# Side-chain swaps in a nanobody directed at Glo

The target was Glo: MRLLPLLLLFSTSAFASTDCEKAESMLSPSVHLVVQALRLHKQNADHKTIAQWRVNTFNPEIEKIITANELSPKELMSPDLSLTREVYNDVMMRSKIYVGHVYSYSKGTINEDAVEEQRKAINAVVQKFKSICVSQ

The starting nanobody, numbered sequentially along its chain, was: QVQLVETGGGLVQAGGSLRLSCATSGFLSIDKIVGWYRQAPGKERELVASILFYKSAIYADSVKGRFTISRDNAKNTISLEMNSLKPDDTAVYYCNIFELSDGWVDNWGQGTQVTVSS

Backbone model:
Amino acid sequence: MRLLPLLLLFSTSAFASTDCEKAESMLSPSVHLVVQALRLHKQNADHKTIAQWRVNTFNPEIEKIITANELSPKELMSPDLSLTREVYNDVMMRSKIYVGHVYSYSKGTINEDAVEEQRKAINAVVQKFKSICVSQ
Amino acid sequence: QVQLVETGGGLVQAGGSLRLSCATSGFLSIDKIVGWYRQAPGKERELVASILFYKSAIYADSVKGRFTISRDNAKNTISLEMNSLKPDDTAVYYCNIFELSDGWVDNWGQGTQVTVSS
């Protein structure tokens, strides 16, 4: 009888696996967009090139990801979707902030440290996903 | 720097199949983003297929259902199976590894030509 709570903890491993699948469905496409911004940044793309890419590609694609993965009120409160919520709220919003910082850097209004701060924040969520979900 | 060498390109008739392989000089782990890109003459390089982490593959709409990306981490190999090839698939195909760890390093192969004749 004392072991029934421990069996529920083993069931939470199954929930983490479901959480991992949902989180990956958002994280993978958002990271692919962030990689495009990083490549533009490393190429020293001018602000017009970045703005064009942002309008024509990033904005419509990130909104598709957000819309397709909107959480219901039940999902927002679920203890079993902790990583999914983190990816939905943080990585999706941080992706927009990162792209904005890449643009601002290209205009000379912020420095490399500000861009790197946002990249590191996104990478922290990516590393958290790896730590929880990439067991093999 | 990780080196990437693509093989398997060539000339093929429309409706045919090719299998591209990419050998990597570095250890290929599941946490590396691996992919295939292509560049047709006068066009920008575009994503064809990519795998990030687990097993989630992303495909360009134009290749869905016809192309399959795979990775063999034990052999340090990334593959692209291309079926039902069309003339519009004619391009130089590039293997890519993006390292998520320290610095987010982007590694590219030199490319292999795929030409699909009608």

All structures and binding outcomes described here were computed, and no affinity was measured.

## CDR3 and the flanks of the site

The first step, L100V+D106S, left the modelled interface far poorer than that of the starting design, which remained the reference. Both positions lay in CDR3, where L100 had grazed target V31, N123 and V126, and D106 had formed a salt bridge with target R39. Serine cannot supply that charge, but the variant had no reliable pose from which to judge either swap.

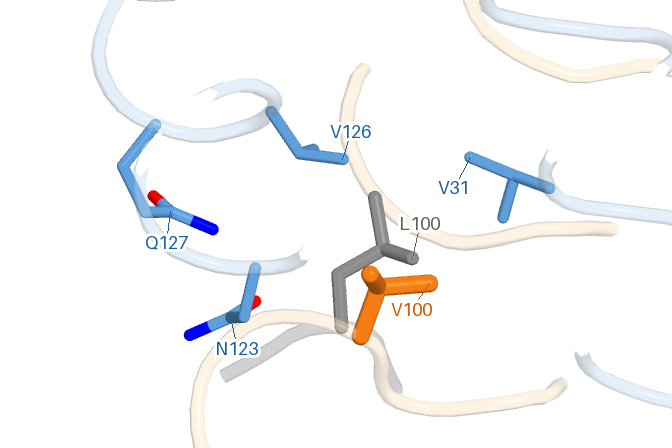
L100V near target V31, N123, V126 and Q127, with the old side chain gray, the new one orange and target residues blue. Dashes in these pictures mark polar contacts in a single prediction; the text goes by what most predictions agree on, which may be fewer bonds.

## CDR1 and CDR2 along the target's first helix

With I33E+K55R, predicted affinity increased, and this design became the reference. In CDR1, I33 had rested against target V31, whereas glutamate hydrogen-bonded to target H32. In CDR2, K55 had scarcely reached target E24. Arginine lay against both E21 and E24, forming a salt bridge with the former and a backbone hydrogen bond with the latter, as might suit a broad cationic group on an acidic surface. Binder L100 and S101 also gained backbone bonds to target Q127 and N123, respectively, so the benefit may have been distributed.

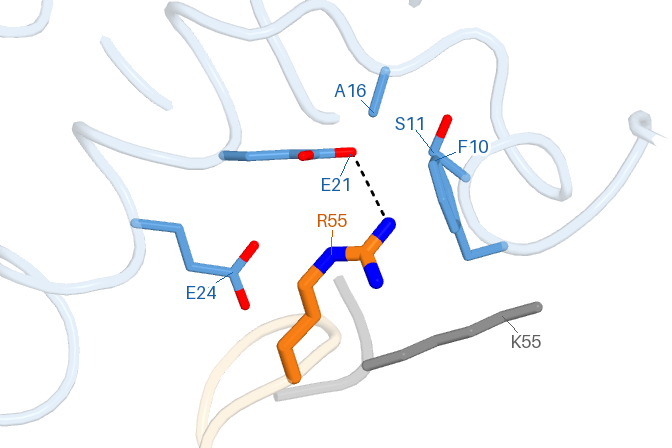
K55R with target F10, S11, A16, E21 and E24.

Y54R+G103Q was predicted to stabilize the complex further and was carried forward. Arginine at CDR2 position 54 kept the backbone bond to target E24 but gave up the tyrosine's contact with V134. In CDR3, Q103 only brushed target R119, as glycine had, and binder R55 lost its hold on target E21. These contacts did not explain the gain.

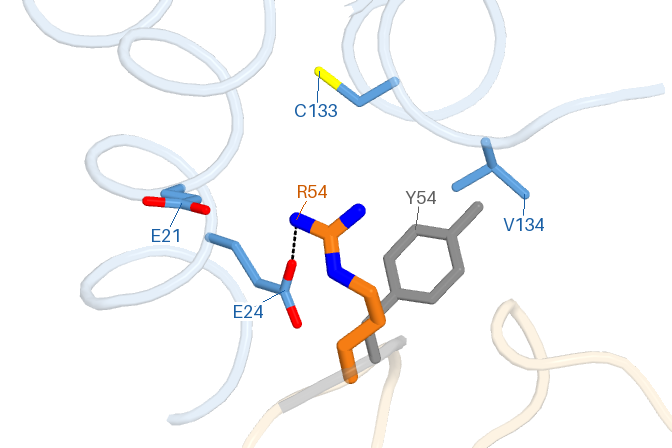
Y54R with target E21, E24, C133 and V134.

## The hydrophobic face and its polar border

The modelled interaction became much weaker with I30L+L100Q, and the pair was discarded. Leucine at CDR1 position 30 met target V134 just as isoleucine had. Q100 retained the backbone bonds to target Q127 and K130 but lost the leucine's packing against V31, while binder R55 lost its backbone bond to target E24. A polar amide plausibly suited the V31 surface poorly, although a cost from I30L could not be excluded.

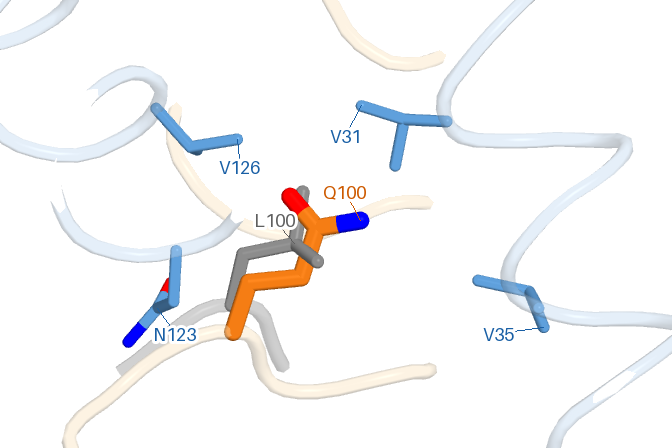
L100Q with target V31, V35, N123 and V126.

S50D+R54Y likewise brought a large decrease in predicted affinity, leaving the reference in place. In CDR2, S50 had been marginal to target H32, and aspartate hydrogen-bonded to it. The restored Y54 exchanged the backbone bond to target E24 for contact with V134, which binder F53 lost. Since tyrosine had served in earlier references, the aspartate was a reasonable suspect: a second carboxylate near H32, alongside binder E33, may have cost more than its hydrogen bond returned.

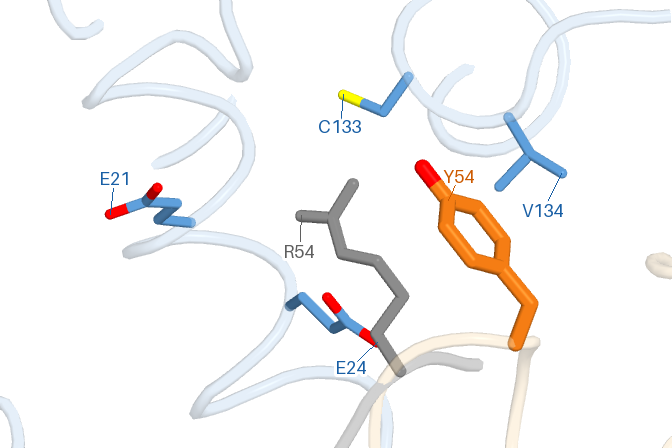
R54Y with target E21, E24, C133 and V134.

After R54L+S101G, predicted affinity was essentially unchanged, and the reference stood. L54 made no persistent target contact, and the backbone bonds from binder positions 54 and 55 to target E24 disappeared. In CDR3, G101 preserved the serine's backbone bond to target N123, an interaction that needs no side chain. Neither the arginine nor the serine appeared indispensable.

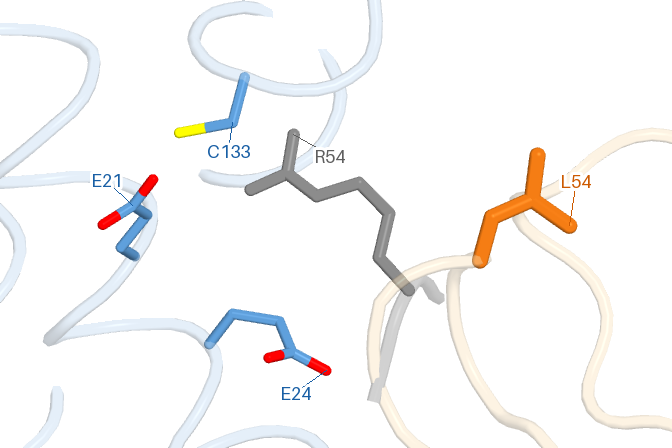
R54L with target E21, E24 and C133.

E33Y+S101G also left the modelled interface about as good as before and was not adopted. Tyrosine kept the glutamate's hydrogen bond to target H32 and laid its ring against H32 and V35. G101 again held target N123 through the backbone, while binder W104 lost contact with target I122. Position 33 thus seemed to accept a large neutral residue, though the extra packing brought no net benefit in this pair.

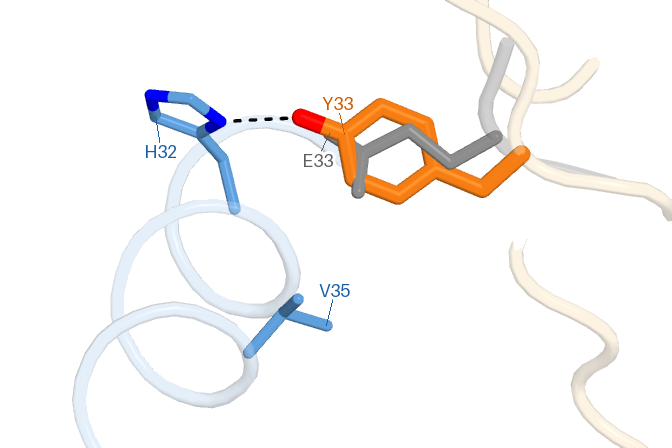
E33Y with target H32 and V35.

The modelled interface deteriorated with I30V+L52F, which was set aside. V30 still touched target V134. In CDR2, L52 had lain against target S28 and V31 and made a backbone bond to S28; phenylalanine extended the packing to L27 but lost that bond. Binder R54 and R55 also lost their backbone bonds to target E24, although R55 gained a salt bridge to it. The larger ring may have nudged the loop away from its seat on the helix.

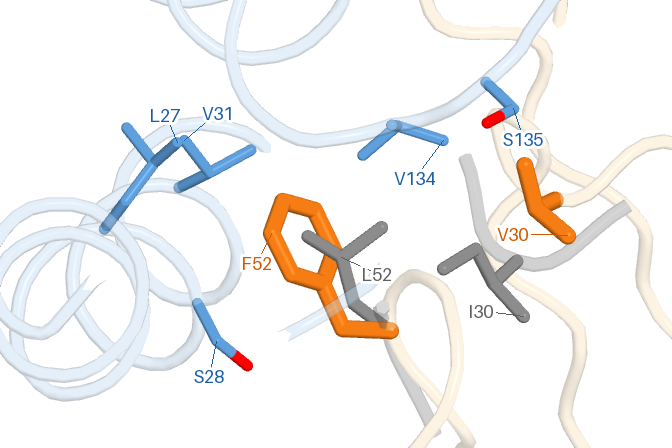
L52F and I30V with target L27, S28, V31, V134 and S135.

## CDR3 against the V35 and L38 patch

E33M+F98V made no appreciable difference to predicted affinity, so the reference was retained. Methionine replaced the hydrogen bond to target H32 with packing against H32 and V35, while binder S50 took up a bond to the histidine. In CDR3, F98 had covered target V35 and L38, whereas valine reached only V35, which binder W104 now also touched. Neighboring residues may have compensated for what each swap removed.

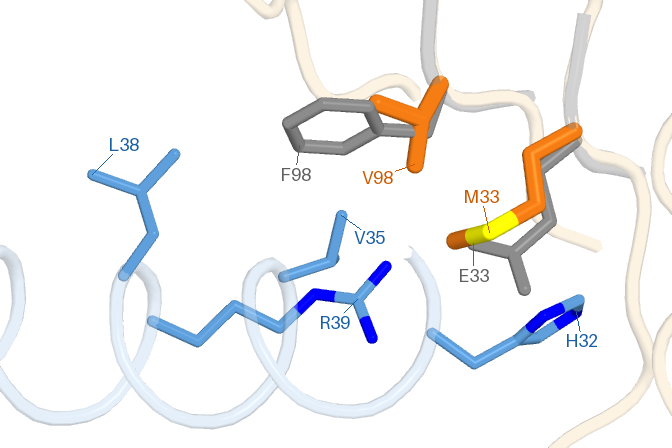
F98V and E33M with target H32, V35, L38 and R39.

R54P+F98V was predicted to destabilize the complex and was not kept. V98 again met target V35 without reaching L38. P54 lost the backbone bond to target E24 and only skimmed that residue, even as binder R55 gained salt bridges to E21 and E24. Because F98V had just been tolerated, and leucine had lost the same bond in a neutral pair, proline's constraint on the CDR2 backbone was the likelier cause.

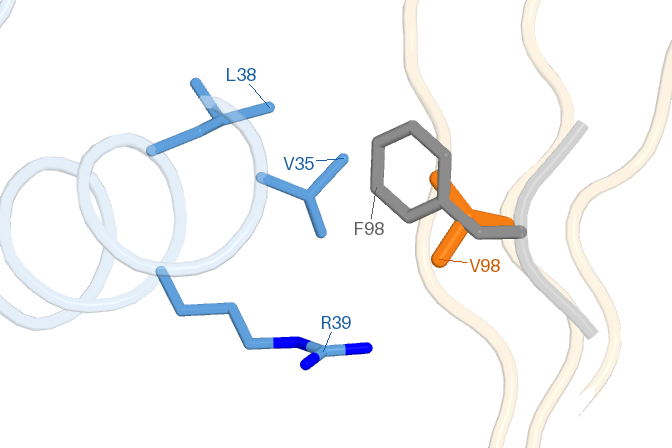
F98V with target V35, L38 and R39.

With R55S+W104F, the modelled interaction weakened sharply, and the reference again stood. S55 kept a backbone bond to target E24 but lost the arginine's packing against E24 and S28. In CDR3, W104 had spanned target V34, L38, R119, I122 and N123, hydrogen-bonding to the last; phenylalanine touched only L38 and K42. Binder L100 also lost its backbone bonds to target Q127 and K130. This suggested that the indole, larger than a phenyl ring and able to donate a hydrogen bond, had anchored CDR3 between the target's helices, though R55S may have contributed.

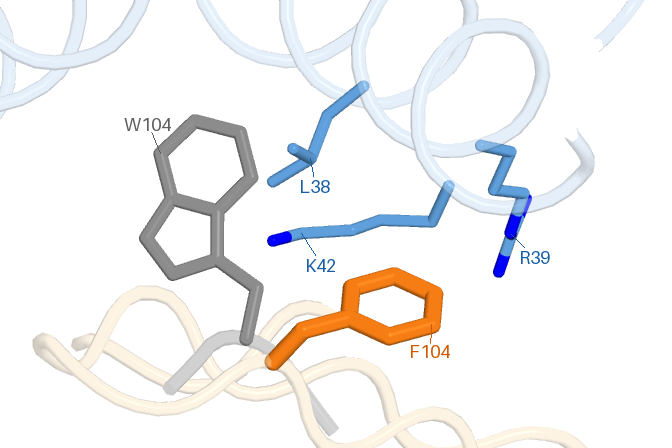
W104F with target L38, R39 and K42, the old binder being laid onto the new pose.

The modelled interface improved with F98V+S101G, and the pair was taken into the reference. V98 retained target V35 and relinquished L38, while G101 kept the backbone bond to N123. Elsewhere, binder E33 settled against target H32, R55 regained contact with target E21, and S56 added a hydrogen bond to target E24, although binder W104 lost target I122. Neither swap had brought a gain with other partners. Together, a smaller side chain and a more flexible backbone in CDR3 may have let the whole binder sit better.

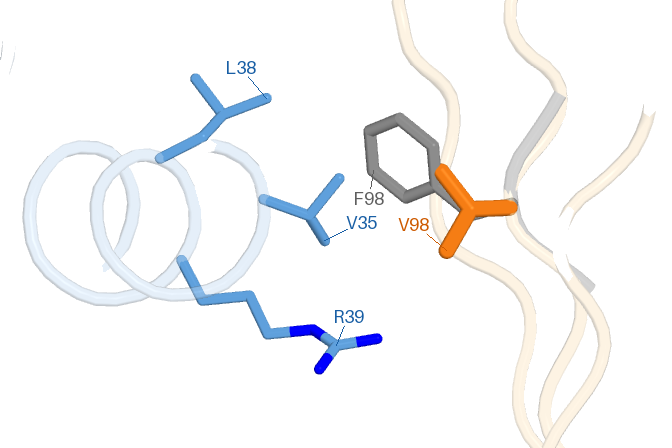
F98V with target V35, L38 and R39.

## CDR2 and the charged rim

L52F+D106N was predicted to destabilize the complex severely and was dropped. F52 again added target L27 to the contacts with S28 and V31, while binder R55 lost target E21 and S56 lost a hydrogen bond to target E24. N106 still touched and hydrogen-bonded to target R39 but could not reproduce the aspartate's salt bridge. Both loop crowding and the lost charge were plausible causes, and both echoed earlier steps.

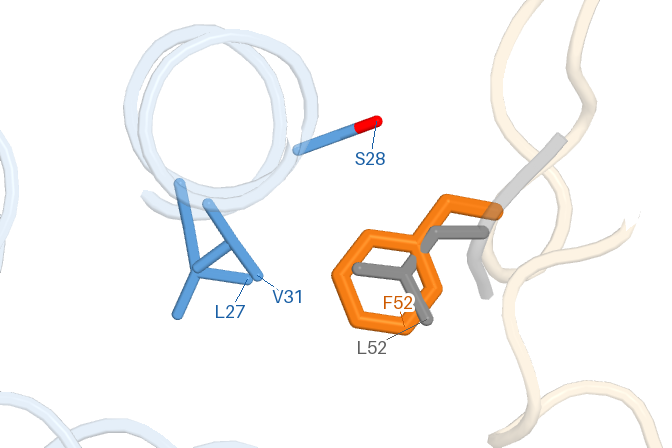
L52F with target L27, S28 and V31.

Predicted affinity held roughly level with S50T+R55H, which did not displace the reference. Threonine, like serine, remained at the fringe of target H32. H55 kept the backbone bond to target E24 but lost the arginine's packing against E21 and E24. Those side-chain contacts therefore seemed dispensable in this background.

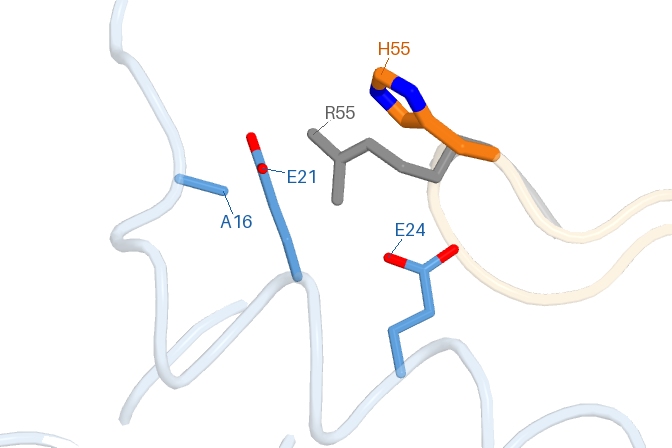
R55H with target A16, E21 and E24.

Q103K+D106E left the modelled interaction about as strong as before, and the reference was unchanged. Q103 had only lightly touched target E116 and R119; lysine formed a salt bridge with E116 but approached the like-charged R119, so attraction and repulsion may have cancelled. E106 preserved the salt bridge to target R39 and also lay against it, while binder N96 lost its hydrogen bond to that arginine. A longer acid thus appeared acceptable at position 106.

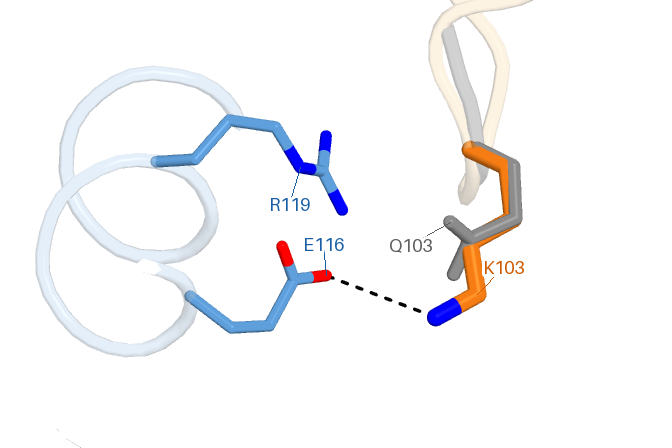
Q103K with target E116 and R119.

## The complex as a whole

The best design carried I33E, Y54R, K55R, F98V, S101G and G103Q. Its interface was modelled with confidence, and its predicted affinity was far above that of the starting nanobody.

Its sequence was: QVQLVETGGGLVQAGGSLRLSCATSGFLSIDKEVGWYRQAPGKERELVASILFRRSAIYADSVKGRFTISRDNAKNTISLEMNSLKPDDTAVYYCNIVELGDQWVDNWGQGTQVTVSS

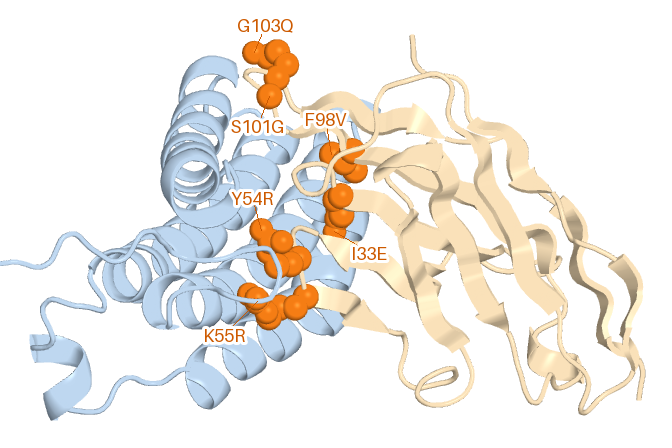
The whole final complex, with the target pale blue, the binder pale orange and side chains that differ from the start as orange spheres.

Because the swaps came in pairs, preferences at single positions remained inferences. The predictions favored a hydrophobic core, with binder W104 reaching from target V31, V34, V35 and L38 across to N123, leucines at 52 and 100 against target V31, and F53 against target L27, F129 and V134. Binder I30 covered target V134, and D31 paired with target K130. An acid at binder position 106, either aspartate or glutamate, was favored opposite target R39. Backbone bonds tied CDR2 to target E24 and CDR3 to target R119, N123, Q127 and K130, and valine at binder position 98 was favored in combination with glycine at 101.

There was more latitude at binder position 33, where glutamate, tyrosine and methionine all served against target H32, and at 54, 55 and 103. The predictions disfavored designs with an uncharged residue at 106, valine or glutamine at 100, phenylalanine at 52 or 104, aspartate at 50 or proline at 54.